The target was a hydrogenase maturation protease from Terasakiella, or possibly one domain of it. The site was a largely helical patch with a hydrophobic centre and polar, partly acidic edges, and the starting binder was a helical miniprotein of 86 residues.

Target sequence: MHKNAHTHIICFGNPLHGDDGFGTAVFKALSQQDLGTDVKLMDGGTSSLSALNLFEGCEQAIVVDALKDDTGTVGLSWHSAEHFKAQTHAGEISSHGLGVGAILQGLDILAEDQKVVEDIKVLTCTVASPKTFKMELSAEVGAKVDEAVGLILDHVSQGGSL

Starting binder sequence: GLSDEEVERLRRAVEEARRAGGRPKTREERRRFLRENPEILEEMIRFLRAEGVSEEELRELIESGINLLAVILILRQQRELERRAQ

In silico complex, binder last:
């Protein structure tokens, strides 16, 4: 049977830039889970413009990304798409391309022209600024990956509804 | 960069073609729309090049069936945000 998955999980990240690889690590961890047929796990890469296509055909989208936080605190947070879009500033593009905030703002433009998923939640891990080329997460951010997987799976099992 | 007038002319041309041939609703229909409207595609390519999109990315975007008008508008919005930050 060929049908669209109800939920898209879309992980963004740059694995060459240390903690900006958080979403990539979550993608890899989720790829080892049995997500069933109602969930599609997708690699958003570094937020290229083609990532808009990853939001087609679903009723729910869960976006996973790192978020720079100058306080140095590492932590997981859920955001509405509206709050996340409001945090995007010109010149504070994430270290992975156009930036997830810009992609989400782009969905508003797209919605003027076609139907677009409305149930969008963003899970972020706050990270410090990346320092150099690193192929691995810091220990502190790495410790958040399994917790993030759990939060995502809990959200998906609830169907985004009550 | 591209002027607001140029973008509005492109938007109107797209809408006219969509009225004549039907509004595409799927990626495949959007790809077909571009094949059937080569003059519009050529203008979209010109706009995307002006926004700094590489030839490789252009090819990937066109083949993906993404809404290219939306992509152009997104890129212009990002440029406006960058301009205001400076």
């Amino acid at each position: 049977m060929h049908k669209n998955a109800h939920t898209h999980i879309i992980c963004f990240g740059n694995p060459l830039h240390g903690d900006d690889g958080f979403g990539t690590a979550v993608f890899k961890a989720l790829s080892q889970q049995d997500l069933g047929t109602d969930v599609k796990l997708m690699d958003g890469g570094t937020s290229s413009l083609s990532a808009l296509n990853l939001f087609e055909g679903c009723e729910q989208a869960i976006v996973v990304d790192a978020l720079k936080d100058d306080t140095g605190t590492v932590g997981l947070s859920w955001h509405s798409a509206e709050h996340f879009k409001a945090q995007t500033h010109a010149g504070e593009i994430s270290s992975h391309g156009l930036g997830v905030g810009a992609i989400l703002q782009g969905l508003d433009i797209l919605a003027e022209d076609q139907k677009v998923v409305e149930d969008i939640k963003v899970l972020t891990c706050t990270v410090a600024s990346p320092k150099t080329f690193k192929m691995e997460l810091s220990a502190e951010v790495g410790a958040k990956v399994d917790e993030a997987v759990g939060l995502i799976l809990d959200h998906v099992s609830q169907g985004g509804s009550l | 960069g591209l002027s607001d007038e140029e973008v509005e002319r492109l938007r109107r041309a797209v809408e006219e073609a969509r009225r004549a041939g039907g509004r595409p609703k799927t990626r495949e229909e959007r790809r077909r729309f571009l094949r059937e409207n080569p003059e519009i595609l050529e203008e979209m390519i010109r706009f995307l090049r002006a926004e700094g999109v590489s030839e490789e990315e252009l090819r990937e975007l066109i083949e993906s069936g993404i809404n290219l008008l939306a992509v152009i508008l997104i890129l212009r919005q990002q440029r406006e945000l960058e301009r205001r930050a400076q």

Every structure and binding outcome described here came from computation, and none was measured.

In the starting model, the binder's fifth helix lay across the target's Leu49, Ala102, Gly106, Ile109 and Leu110, reaching as far as Ala90 in a loop. The binder's fourth helix and the loop after it covered the target's Leu49, Ser50, Leu52 and Asn53. At the edge, binder Arg18 and Arg23 formed salt bridges with target Asp113, while Arg27 and Arg30 paired with target Glu56. Each trial edited the binder and was compared with the incumbent, the best design up to that point.

Trial 1 changed Gln78 to Phe, in the fifth helix, and the modelled interface improved. The glutamine had rested on the target's Ala102 and hydrogen-bonded to its Gln105. The phenylalanine gave up that bond but kept Ala102 and reached Ile93 and Leu98 as well, while binder Leu81 lost its packing against target Ala90. Covering this nonpolar patch with a ring was probably worth more than the polar contact. Phe78 was carried forward.

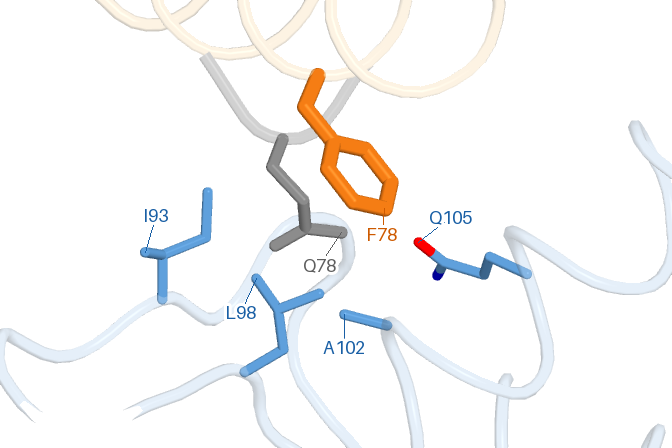
Gln78 to Phe, with the old side chain in gray, the new one in orange, and the target's Ile93, Leu98, Ala102 and Gln105 in blue. Here and below, any dashes link polar atoms that lie close in one sampled model; only those that persist from model to model count as bonds in the text.

Trial 2 combined Leu73 to Tyr, Gln77 to Lys and Glu82 to Leu, all in the fifth helix, and was predicted to weaken binding greatly. Gln77 had packed against the target's Ile109, whereas the lysine only grazed Gln105. Tyr73 lost even the faint contact that leucine had made with Ile109, and position 82 merely brushed target Ile93 with either side chain. Binder Arg27 gained a salt bridge to target Glu56, but hydrogen bonds to the target's Asp113 backbone and Gln114 disappeared. Uncovering Ile109 may have contributed, although no single edit could be blamed.

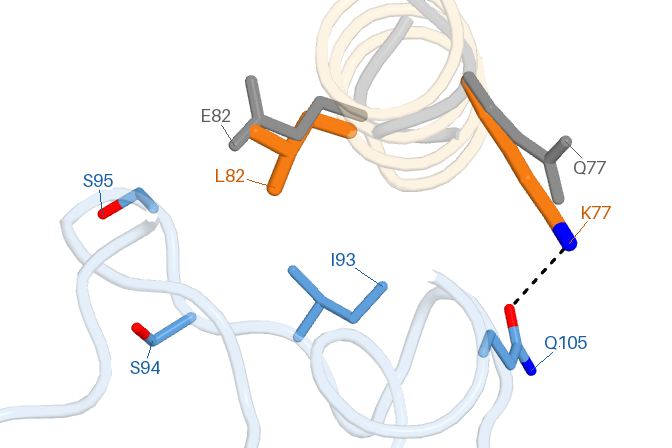
Glu82 to Leu and Gln77 to Lys near the target's Ile93, Ser94, Ser95 and Gln105, with the old binder laid onto the new pose.

In trial 3, Asn67 to Ser, in the loop before the fifth helix, was predicted to strengthen binding. The asparagine had touched the target's Leu110 and hydrogen-bonded to Asp113 and Gln114. The serine let go of Leu110, but sat against Asp113, kept a hydrogen bond to it, and bonded to Gln114 through the binder's backbone. Nearby, binder Arg27 engaged the target's Glu56 and Asn53 backbone, and Arg30 settled against Gln114. A shorter polar side chain may have let this edge fit more closely. Ser67 joined the incumbent.

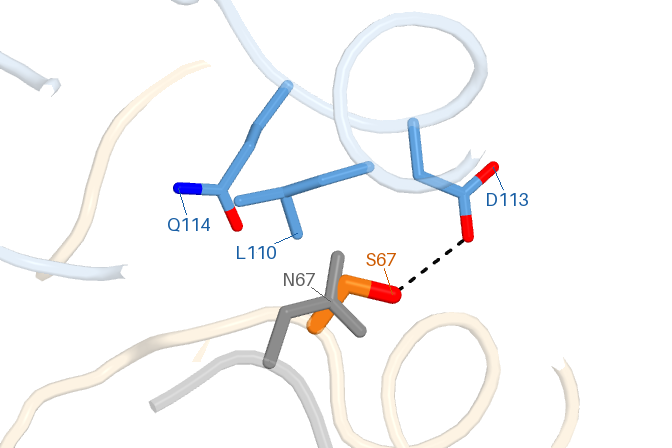
Asn67 to Ser beside the target's Leu110, Asp113 and Gln114.

Trial 4 changed Ser67 to Trp, and the modelled interface deteriorated sharply. The variant could not be placed on the target with confidence, so it had no contacts worth interpreting. The serine had been tucked against the target's Asp113 and Gln114, where a bulky indole would probably have struggled to fit or to reproduce the hydroxyl's hydrogen bond.

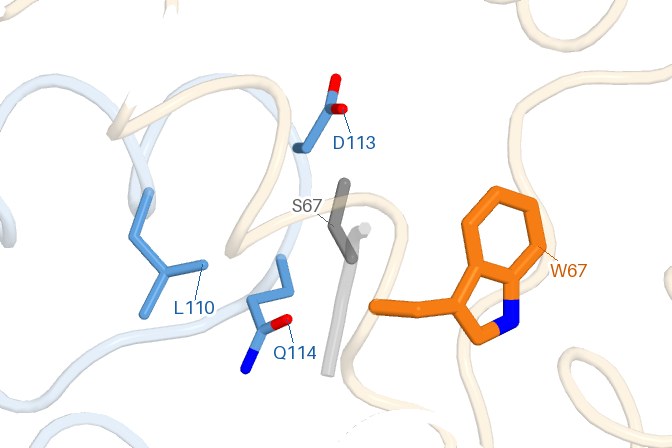
Ser67 to Trp near the target's Leu110, Asp113 and Gln114, with the variant laid onto the earlier design's pose.

Trial 5 brought together Arg30 to Lys, Ile66 to Leu and Gln77 to Ala. Predicted binding fell steeply, and no reliable pose emerged. In the incumbent, Arg30 in the second helix paired with the target's Glu56 and leaned on Gln114, Ile66 in the loop packed against Leu52, Asn53 and Leu110, and Gln77 covered Ile109. Lysine preserves charge and leucine preserves hydrophobicity, but both alter shape, and alanine removes most of a side chain. Any of these changes, or their sum, could have been responsible.

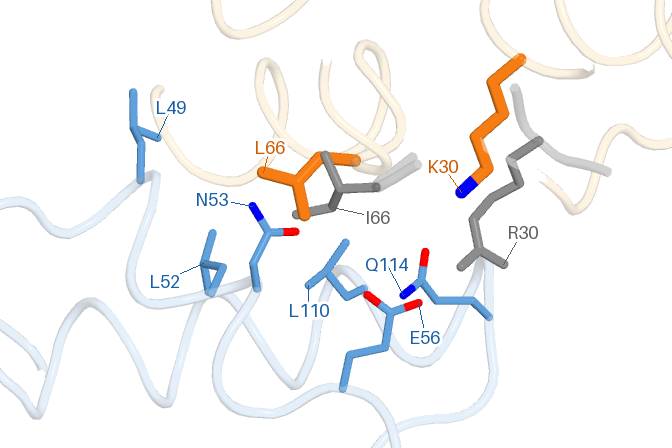
Ile66 to Leu and Arg30 to Lys among the target's Leu49, Leu52, Asn53, Glu56, Leu110 and Gln114.

Trial 6 made Arg30 to Met, Glu57 to Arg and Leu61 to Phe, and the modelled interface was essentially unchanged. Met30 lost the salt bridge to the target's Glu56 and made only glancing contact with Gln114. In the fourth helix, Arg57 traded packing against target Leu49 for a hydrogen bond to Ser50, and Phe61 lay on Leu49 as the leucine had. Other binder contacts with the target's Asn53, Gln114 and Leu49 were reshuffled. Gains may have offset losses, but the Arg30 salt bridge was evidently dispensable in this combination. The incumbent stayed.

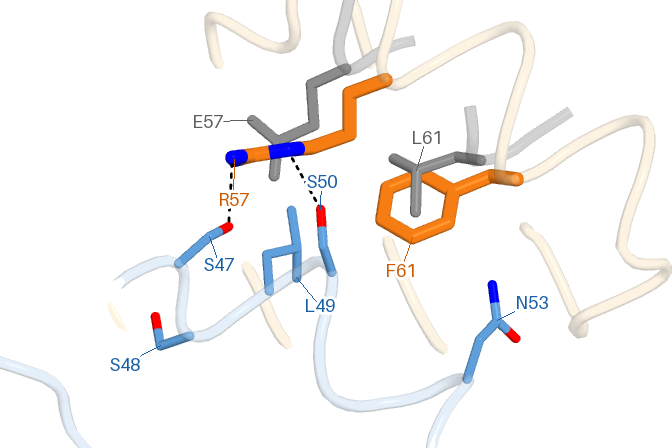
Glu57 to Arg and Leu61 to Phe beside the target's Ser47, Ser48, Leu49, Ser50 and Asn53.

With Arg18 to Val, Ile66 to Glu and Gln77 to Ala, trial 7 was predicted to weaken binding severely. No dependable complex was obtained. Valine in the first helix could not replace the salt bridge from Arg18 to the target's Asp113, and glutamate put a charge where Ile66 had met the target's Leu52 and Leu110. Burying a carboxylate among leucines is usually costly. However, Ala77 was shared with trial 5, so the loss of cover on target Ile109 was also a candidate.

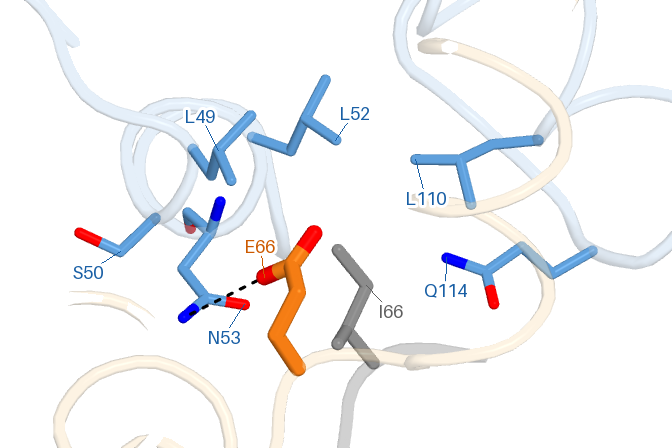
Ile66 to Glu among the target's Leu49, Ser50, Leu52, Asn53, Leu110 and Gln114.

Trial 8 changed Arg18 to Met, Arg27 to Ala and Arg30 to Glu. The modelled interface deteriorated badly, leaving the binder's position uncertain. These arginines had supplied salt bridges to the target's Asp113 and Glu56, and Arg27 had also bonded to its Asn53 backbone. Removing their positive charges and placing an acid near Glu56 plausibly spoiled the match with this acidic edge, though the individual costs were not separated.

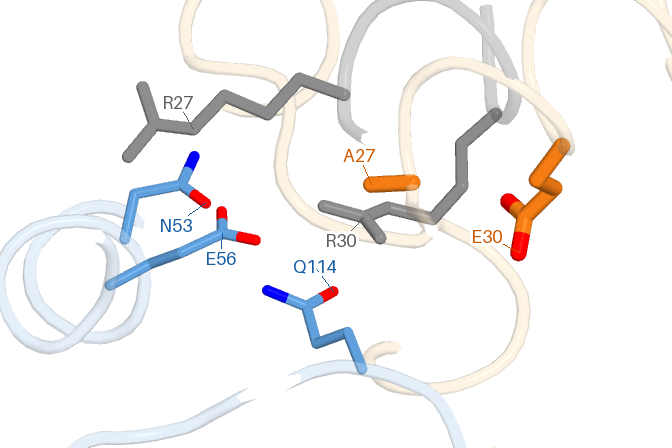
Arg27 to Ala and Arg30 to Glu near the target's Asn53, Glu56 and Gln114, with the variant laid onto the earlier design's pose.

Trial 9 introduced Glu57 to Tyr, Gln77 to Tyr and Leu81 to Ala, and predicted binding strengthened. Where Glu57 had rested on the target's Leu49, Tyr57 packed against Ser48 and hydrogen-bonded to the Leu49 backbone. Tyr77 kept the contact with target Ile109 and extended to Ala90, while position 81, already marginal, only skimmed Ala90. Binder Glu60 also picked up the target's Ser48 and Ser50, although Val71 slipped off Leu49 and Ser67 lost its packing on Asp113. The rings seemed to broaden the interface on both sides, and Ala81 may have made room for Tyr77, but the credit belonged to the set. All three edits were kept.

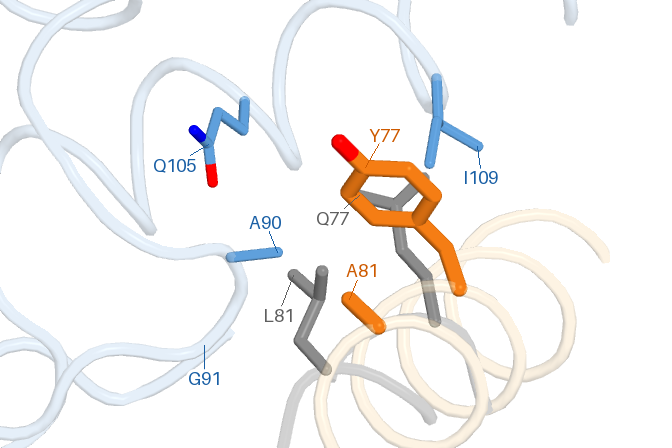
Gln77 to Tyr and Leu81 to Ala near the target's Ala90, Gly91, Gln105 and Ile109.

In trial 10, Arg27 to Asn made the modelled interface much worse. The arginine had packed against the target's Asn53, bonded to its backbone and formed a salt bridge with Glu56. The shorter, neutral asparagine managed only a hydrogen bond to Asn53. Farther away, binder Tyr77 and Phe78 lost contact with target Ala90, and Phe78 with Gly91 too. This suggested that the arginine's reach and charge helped seat the whole binder.

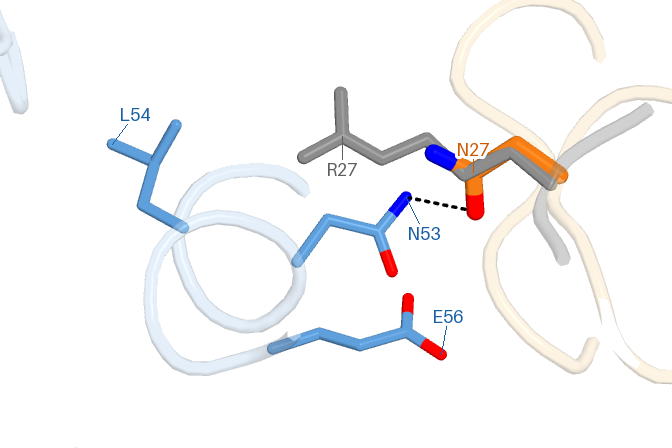
Arg27 to Asn beside the target's Asn53, Leu54 and Glu56.

Trial 11, Leu61 to Asp, was predicted to weaken binding drastically and yielded no trustworthy pose. The leucine had packed against the target's Ser50 in the incumbent, and against Leu49 in earlier models. Since phenylalanine had been accommodated here in trial 6, the likely problem was replacing a hydrophobic surface with a short, charged group that would have to shed water.

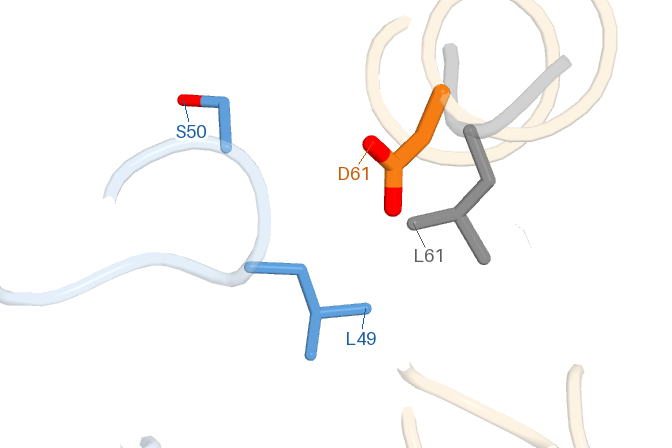
Leu61 to Asp next to the target's Leu49 and Ser50.

Trial 12 changed Glu15 to Leu, in the first helix, and the modelled interface deteriorated markedly. The glutamate had sat close to the target's Asp113, an apparently repulsive pairing, while the leucine made no consistent contact with the target. Elsewhere, binder Ile74 lost target Leu49 and Phe78 lost Ala90. The local contacts did not explain the result. Glu15 might have helped organize the binder's nearby arginines, but that was conjecture.

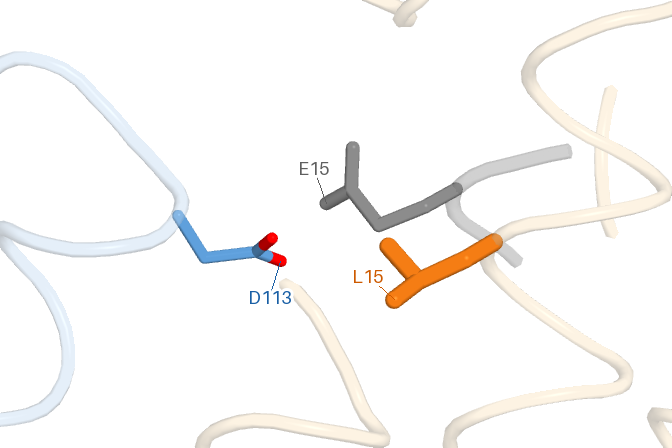
Glu15 to Leu near the target's Asp113.

For trial 13, which combined Arg30 to Met, Ser67 to Arg and Leu73 to Tyr, predicted binding was far weaker and the pose unresolved. Arg30 had paired with the target's Glu56, Ser67 had bonded to Asp113 and Gln114, and Leu73 had just reached Ile109. Met30 had been tolerated in trial 6, which shifted suspicion toward the other edits. Arg67 may have been too large, as tryptophan seemed to be, but Tyr73 had also been part of the setback in trial 2.

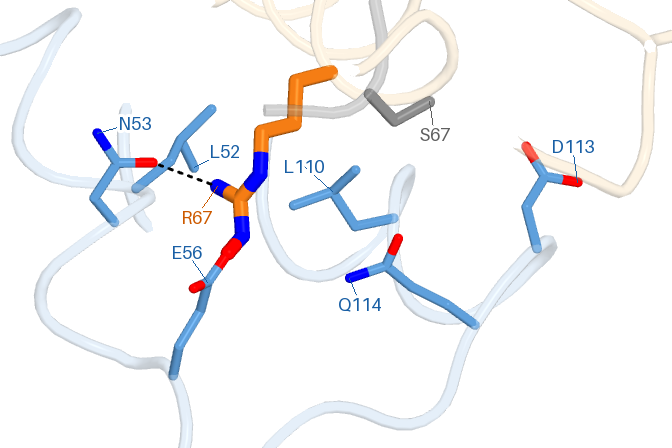
Ser67 to Arg among the target's Leu52, Asn53, Glu56, Leu110, Asp113 and Gln114.

Trial 14 made Arg27 to Gln, Arg30 to Lys and Ala70 to Val, and the modelled interface deteriorated substantially. Gln27 still touched the target's Asn53, but lost the bond to its backbone and offered Glu56 a hydrogen bond in place of a salt bridge. Lys30 retained its own bridge to Glu56 and bonded to Gln114. Val70, in the fifth helix, added target Ile109 to the alanine's contact with Leu110. The binder shifted, gaining contacts with target His96 while Leu61, Ile66 and Ser67 lost the target's Ser50, Leu110 and Asp113, respectively. The valine may have acted as a wedge, though losing Arg27 had been very costly by itself in trial 10.

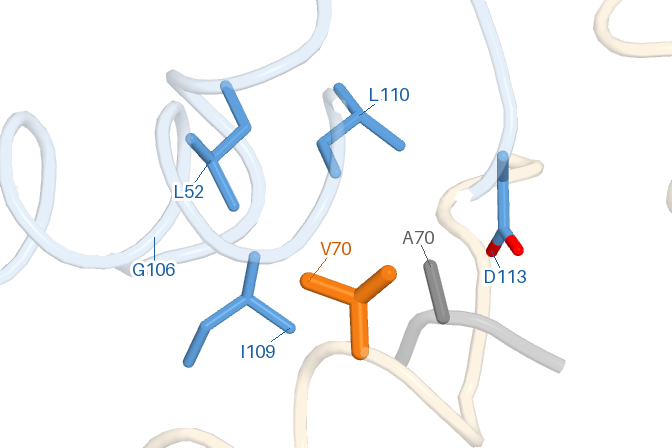
Ala70 to Val among the target's Leu52, Gly106, Ile109, Leu110 and Asp113.

Trial 15 combined Ser67 to Arg, Leu73 to Arg and Phe78 to Leu, and was predicted to weaken binding considerably. Arg67 bonded to the target's Gln114 but not to Asp113. Arg73, unlike the leucine, lay properly against target Ile109 and formed salt bridges with Glu112 and Asp113, yet binder Arg18 and Arg23 lost their own bridges to Asp113. Leu78 kept target Ala102 and met Ile93 and Gln105, but gave up the ring's contacts with Ala90, Gly91 and Leu98. The new salt bridges may simply have displaced existing ones while the packing suffered.

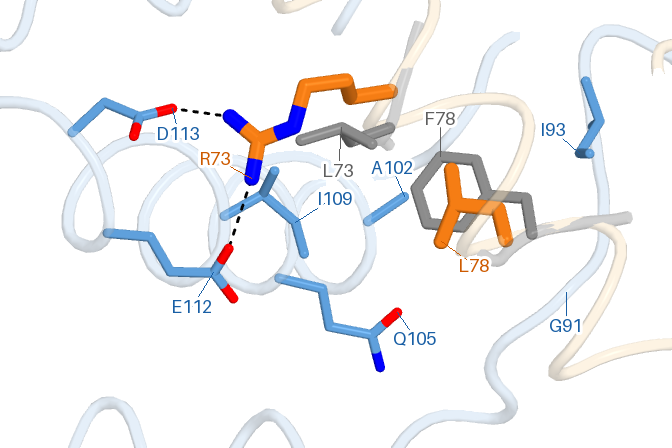
Phe78 to Leu and Leu73 to Arg near the target's Gly91, Ile93, Ala102, Gln105, Ile109, Glu112 and Asp113.

The best design overall was the one from trial 9, carrying Glu57 to Tyr, Asn67 to Ser, Gln77 to Tyr, Gln78 to Phe and Leu81 to Ala. Its modelled interface was confidently predicted and much improved over the start.

Final binder sequence: GLSDEEVERLRRAVEEARRAGGRPKTREERRRFLRENPEILEEMIRFLRAEGVSEEYLRELIESGISLLAVILILRYFREAERRAQ

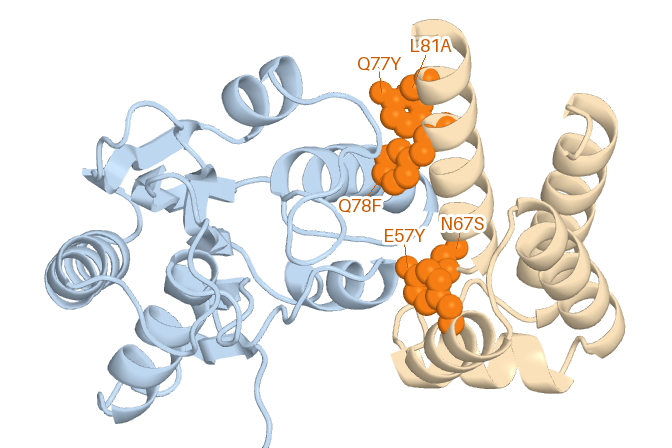
The whole final complex, with the target in pale blue, the binder in pale orange, and the side chains that differ from the start as orange spheres.

Against this target, the predictions favored a hydrophobic centre with aromatic side chains at its flanks. Binder Ile66, Ala70, Ile74 and Leu75 covered the target's Leu49, Leu52, Gly106, Ile109 and Leu110, although none was edited alone. Position 61 suited a hydrophobic residue, and position 78 a phenylalanine facing the target's Ala90, Leu98 and Ala102. Tyrosines at 57 and 77 were favored as a set with Ala81.

At the acidic edge, the predictions favored a small hydrogen-bonding residue at binder position 67 and an arginine at 27 that reached the target's Asn53 and Glu56. Binder Arg18 and Arg23 paired with target Asp113 in the best design, while Arg30 appeared more negotiable. The clearest things to avoid were bulk at 67, an acid at 61, a short neutral side chain at 27, and leucine in place of Glu15, however unfavorable that glutamate's charge had looked.